# Mutating a minibinder against an iron-sulfur cluster assembly protein

Our target was the iron-sulfur cluster assembly accessory protein from Liberibacter africanus.

Target sequence: MPMIKITDAAAMQIKHILESNSDKKALRIAINGGGCSGFSYKFDLESERYDDDVVFEKDGAQIFIDKKSLPYLINSEVDFVDNFLSKSFQIRNPNAKSNCGCGTSFSI

Starting binder: SFAERLFARLGVTREEFYELAERAKRRNPELAEYISEAVEVFAPMLQLPDDDPDELHELVYRNMSRFIAMLRANQ

Every structure here was predicted, and every verdict on binding was computed from those structures rather than measured.

## V41I

We began with V41I, in the binder's third helix, where valine sat against the target's M3, F56 and L70. According to the prediction, the variant bound worse than the starting design, which remained our incumbent, the best design so far. No reliable bound arrangement emerged. Isoleucine is only one carbon larger, so the space may already have been full.

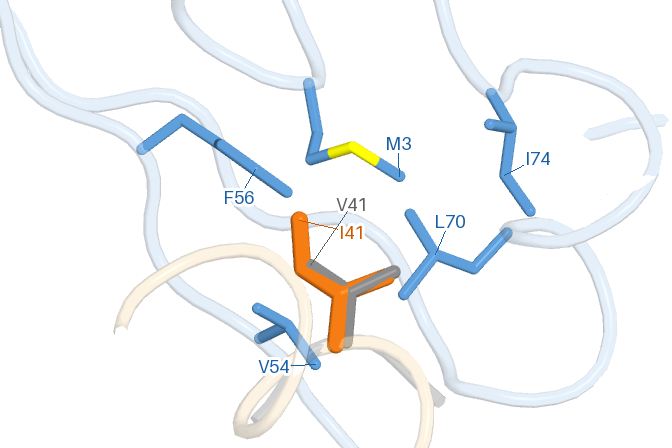
V41I with target residues M3, V54, F56, L70 and I74, showing the old side chain in gray, the new one in orange and the target's residues in blue. In every panel, a dashed line is a polar contact in that particular model; the description keeps to bonds found in a majority of the models.

## F42I

Next door, F42I replaced a phenylalanine that touched the target's M3 and I74. The predicted outcome for engagement of the target was a large loss. The binder could no longer be placed with confidence, suggesting that a smaller, branched hydrophobe could not substitute for the broad ring.

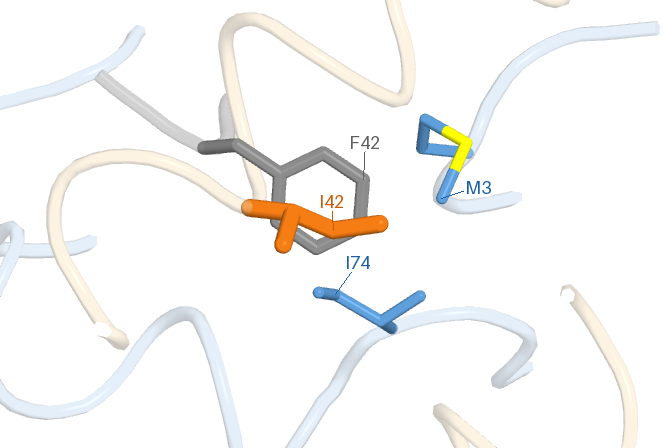
F42I beside the target's M3 and I74.

## L48I

In the binder's loop after helix 3, L48I changed a leucine resting on the target's K68. The mutation seemed to do almost nothing to modelled binding, so leucine stayed. Isoleucine only grazed the target's K67, K68 and P71, so close packing here was probably dispensable.

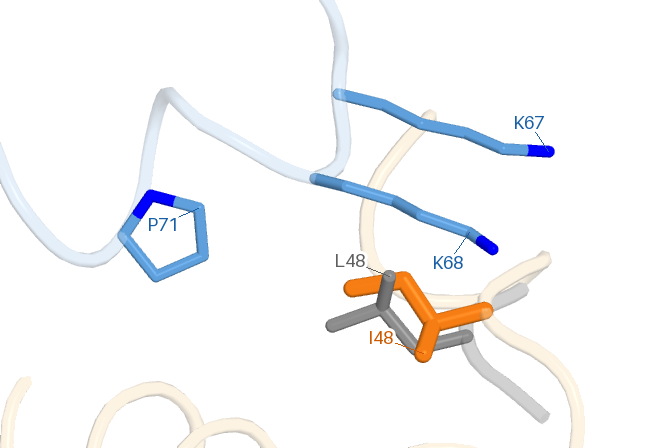
L48I with the target's K67, K68 and P71.

## L31M

L31M altered a helix 3 leucine that had no consistent contact with the target. Under this mutation, predicted binding was essentially unaffected, and the incumbent stood. Methionine found no steady partner either, which likely explains the result.

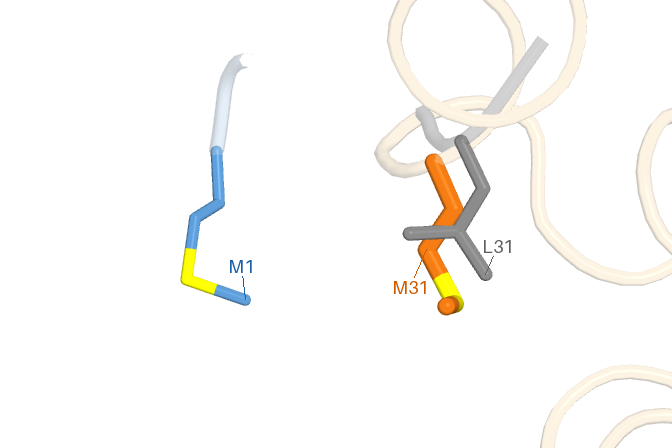
L31M and the target's M1.

## L59I

Over in the binder's fourth helix, L59I replaced a leucine lying against the target's P71, Y72 and N95. It made for a much unchanged binder in the prediction and was not kept. Isoleucine met the target's Y72 and I108, while binder P44 picked up target V54. One set of nonpolar contacts apparently served as well as another.

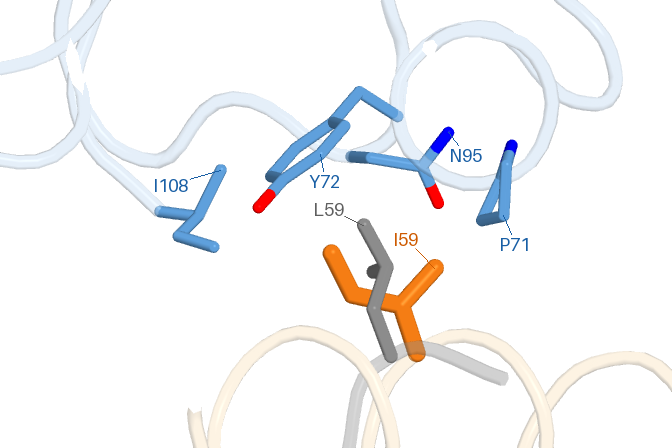
L59I among the target's P71, Y72, N95 and I108.

## R62L

A turn along that helix, R62L removed an arginine with no lasting hold on the target. According to the prediction, the variant bound much like the incumbent, which we kept. Leucine made no regular contact either, so this position probably lay outside the working interface.

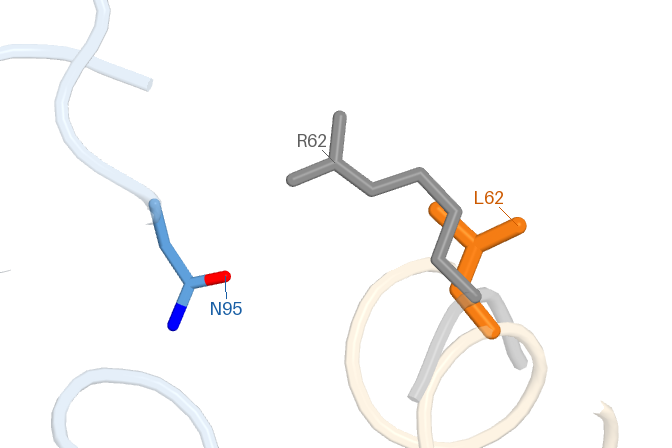
R62L and the target's N95.

## F42P

F42P put proline in place of the helix 3 ring that met the target's M3 and I74. The computed outcome was a large loss of binding, with no dependable model of the complex. Proline removed both the aromatic surface and a backbone hydrogen bond donor, so it may have disturbed packing and helix together.

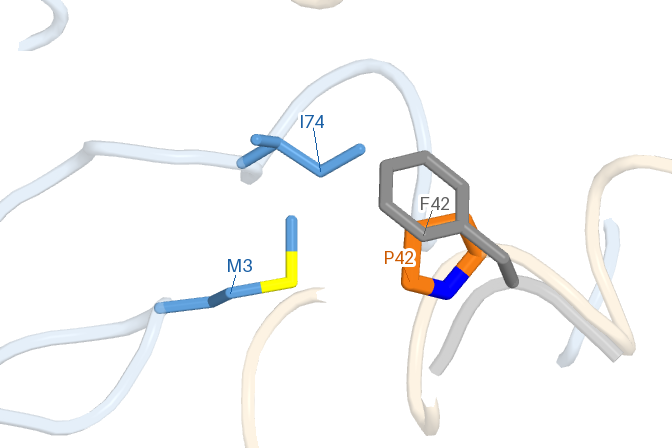
F42P with the target's M3 and I74.

## M45F

M45F exchanged the helix 3 methionine that lay across the target's L70, P71 and I74. This change seemed to hurt predicted binding, and the binder's placement became uncertain. A flexible methionine could presumably follow that nonpolar surface in a way that a rigid, wider ring could not.

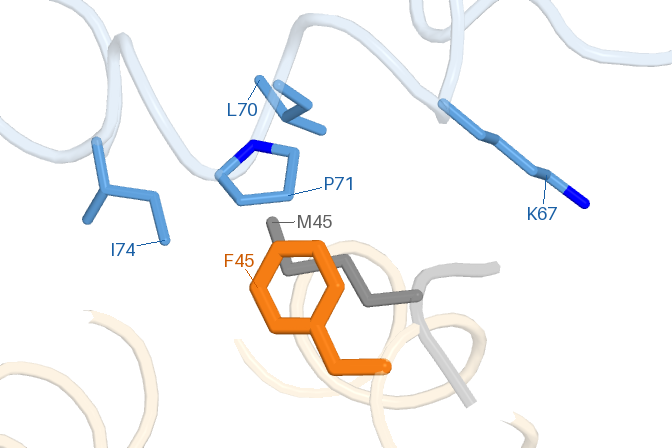
M45F with the target's K67, L70, P71 and I74.

## A38K

Still in helix 3, A38K replaced an alanine tucked against the target's M3. Under A38K, predicted binding was far worse. There was no trustworthy complex to inspect, but a long, charged side chain was plausibly hard to fit where a methyl group had met a methionine.

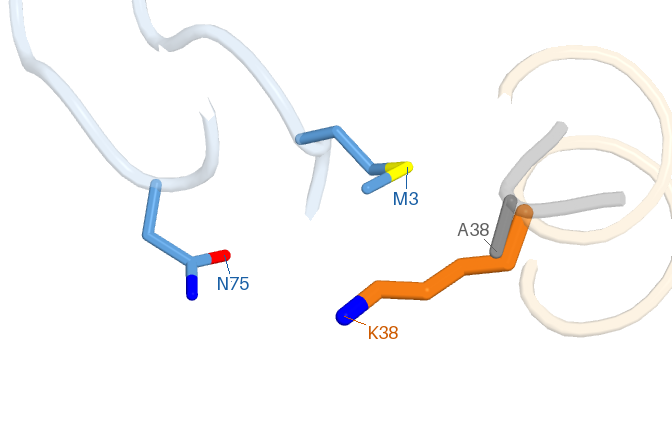
A38K with the target's M3 and N75.

## E55Y

E55Y changed a helix 4 glutamate that leaned on the target's I108. In the model, it made for a binder about as good as the incumbent, and glutamate stayed. Tyrosine kept that contact and added the target's F39 and Y72. Notice that touching more of the target brought no clear benefit, and the contacts alone did not say why.

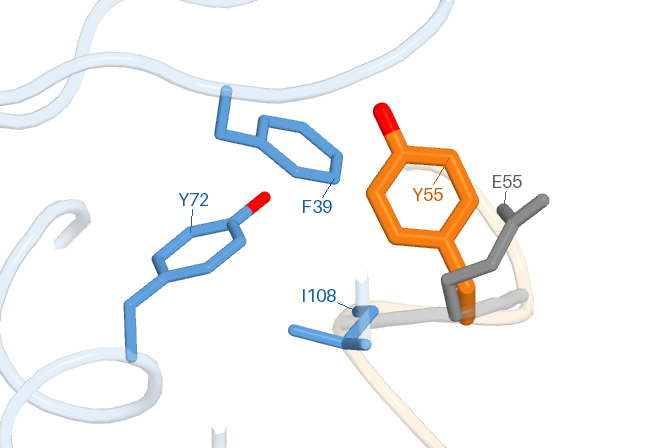
E55Y with the target's F39, Y72 and I108.

## L59K

L59K returned us to the helix 4 leucine on the target's P71, Y72 and N95. According to the prediction, this variant bound far worse than the incumbent. It settled into no convincing position, perhaps because lysine's charge was costly to bury beside the proline and tyrosine rings.

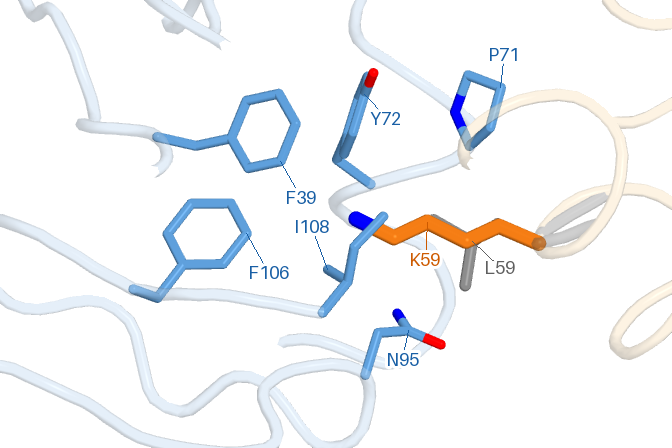
L59K laid onto the earlier design's pose, with the target's F39, P71, Y72, N95, F106 and I108.

## L59A

L59A cut the same leucine, with the same three partners, down to a methyl group. The predicted outcome was no real change, and we kept leucine. Alanine held only the target's P71. Elsewhere, binder L56 reached target K68, binder N63 hydrogen-bonded to the backbone of target P71, and binder E55 left target I108. With isoleucine and alanine both tolerated, lysine's trouble probably came from its charge or length.

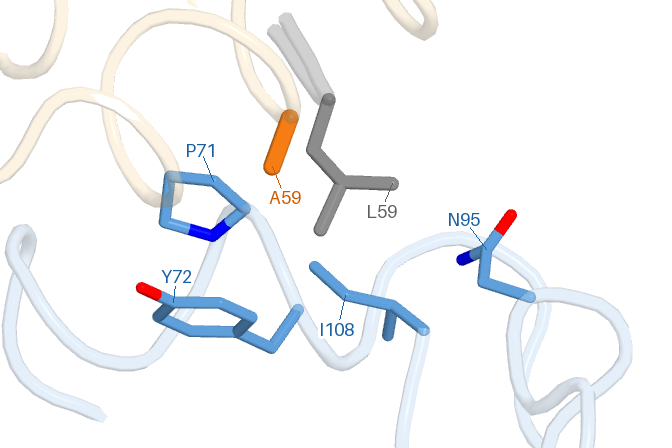
L59A with the target's P71, Y72, N95 and I108.

## A38T

A38T put threonine where the binder's alanine touched the target's M3. The change seemed to hurt in the prediction, and no clear binding mode appeared. Threonine cost less than lysine had, which fit the idea of a tight spot that increasingly resisted size and polarity.

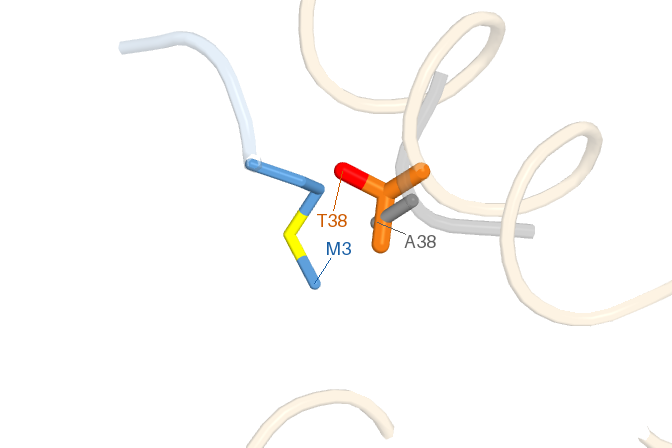
A38T beside the target's M3.

## N63E

In helix 4, N63E replaced an asparagine that rested against the target's I74. Under this mutation, predicted binding was better, and the variant became the incumbent. Glutamate still touched I74, while binder P44 shifted from target K67 to V54, and the backbone of binder Q47 gained a hydrogen bond to target K67. The benefit may have come from a small reseating of the binder.

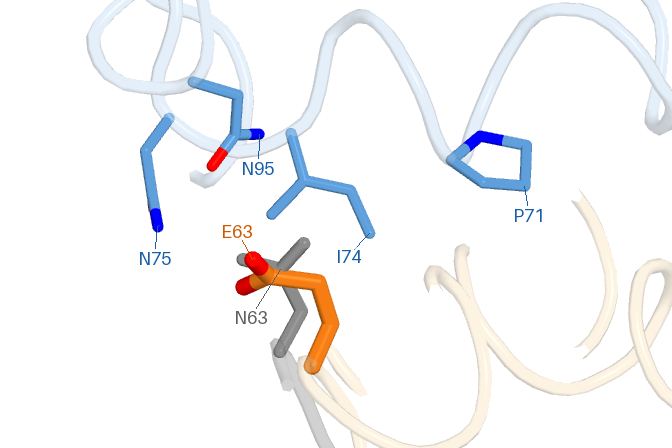
N63E with the target's P71, I74, N75 and N95.

## P49D

With N63E in place, P49D changed a loop proline that contacted the target's K68. It made for a better predicted binder, so we carried both mutations forward. Aspartate itself had no steady partner, although binder L56 now reached target K68. A more flexible loop, or a negative charge near the target's K67 and K68, might have helped, but no direct contact from aspartate explained the gain.

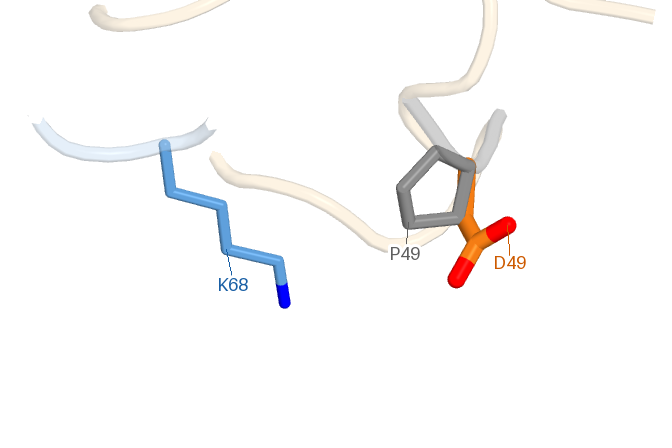
P49D and the target's K68.

## F42Q

F42Q replaced the helix 3 phenylalanine, which in this incumbent touched the target's I74. According to the prediction, the variant bound far worse, and its position on the target was unresolved. Isoleucine, proline and now polar glutamine had all fared badly, pointing to loss of the ring as the common cause.

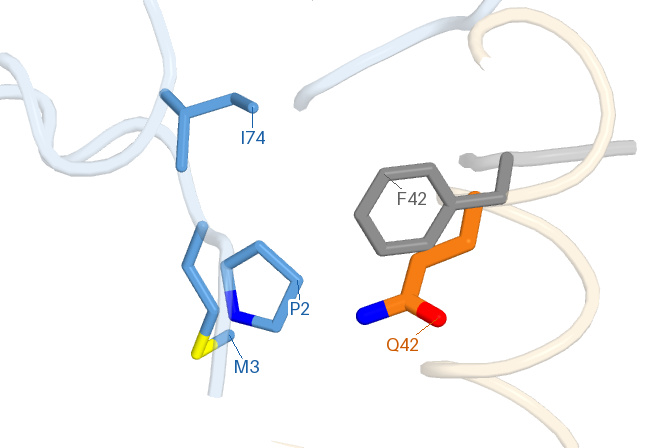
F42Q with the target's P2, M3 and I74.

## P44V

P44V exchanged a proline within helix 3 that sat on the target's V54. The predicted outcome for engagement was an improvement, and P44V joined N63E and P49D in the incumbent. Valine touched the target's D52, V54, K67 and L70. Binder E37 gained target F56 and binder E55 met target I108, while binder F42 lost target I74. Broader packing and a more regular helix backbone were both plausible reasons.

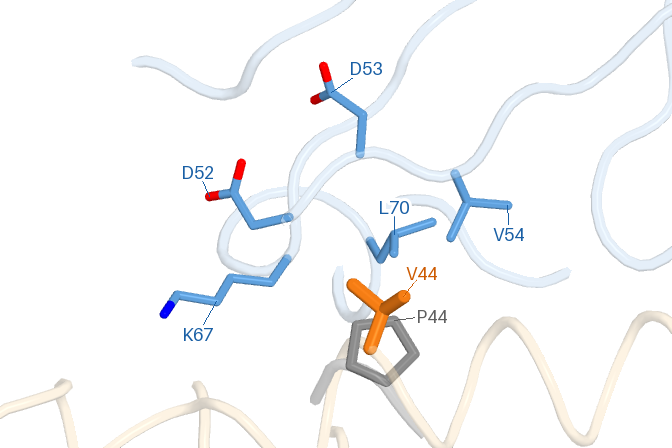
P44V with the target's D52, D53, V54, K67 and L70.

## D54E

D54E lengthened a helix 4 aspartate that had no persistent target contact. The change seemed to do little to computed binding and was left behind. Glutamate also stayed clear of the target, so the same charge on a longer stalk presumably made little difference.

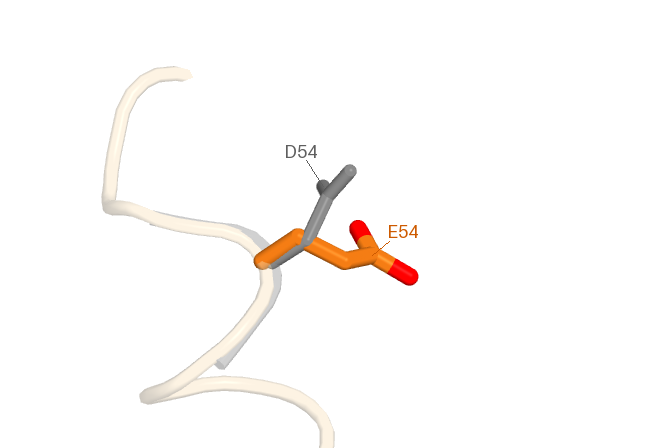
D54E, with no target residue near enough to be drawn.

## V60F

V60F enlarged a helix 4 valine that sat against the target's P71. Under V60F, predicted binding was far worse, and valine stayed. Despite its size, phenylalanine only brushed P71, suggesting that the ring could not fit where valine had.

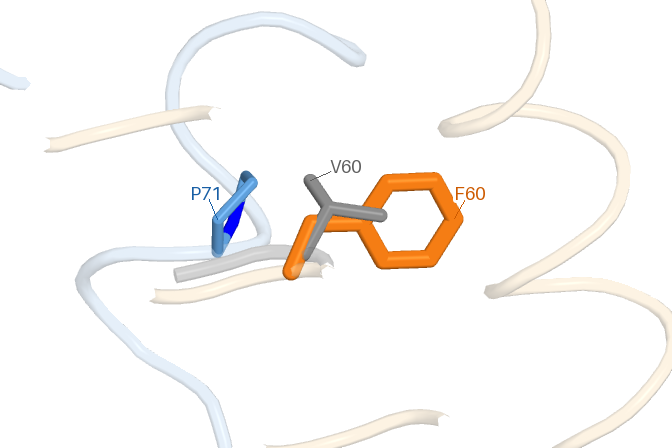
V60F beside the target's P71.

## P44V, P49D and N63E together

The best design across these rounds carried three mutations and was predicted to bind far better than the start, with a confidently modelled interface.

Final binder: SFAERLFARLGVTREEFYELAERAKRRNPELAEYISEAVEVFAVMLQLDDDDPDELHELVYREMSRFIAMLRANQ

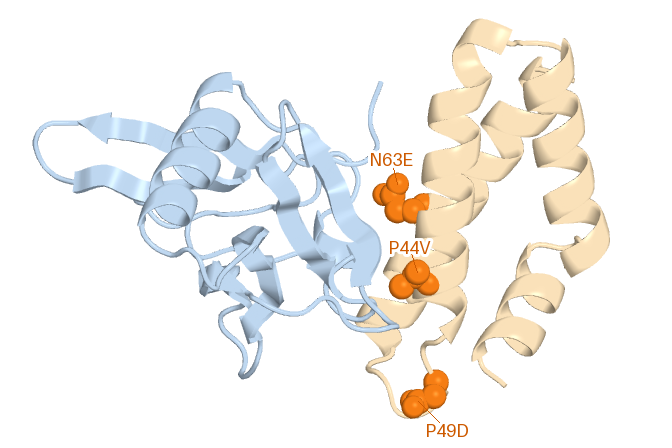
The whole final complex, with the target in pale blue, the binder in pale orange and the side chains changed by P44V, P49D and N63E as orange spheres.

So what did this target want? The predictions favored a closely fitted nonpolar face on binder helix 3. Its Y34, A38, V41 and F42 gathered around target M3, whose backbone hydrogen-bonded to binder E37. Binder V41 and V44 shared target V54 and L70, and binder M45 spanned target L70, P71 and I74. Among the residues tried, the preferences were tiny alanine at 38, valine at 41 and 44, an aromatic ring at 42 and flexible methionine at 45.

In the binder's loop, the predictions favored aspartate over proline at 49, alongside a salt bridge from binder D52 to target K68 and a backbone hydrogen bond from binder Q47 to target K67. In helix 4, binder L56, L59 and V60 covered target P71, with a compact side chain preferred at 60 and several nonpolar ones accepted at 59. Glutamate was favored at 63, where it touched target I74 and, in the final model, hydrogen-bonded to target N75.

As for what to avoid in the binder, the predictions argued against extra bulk at 38, 41, 45 and 60, lysine at 59, and giving up the ring at 42.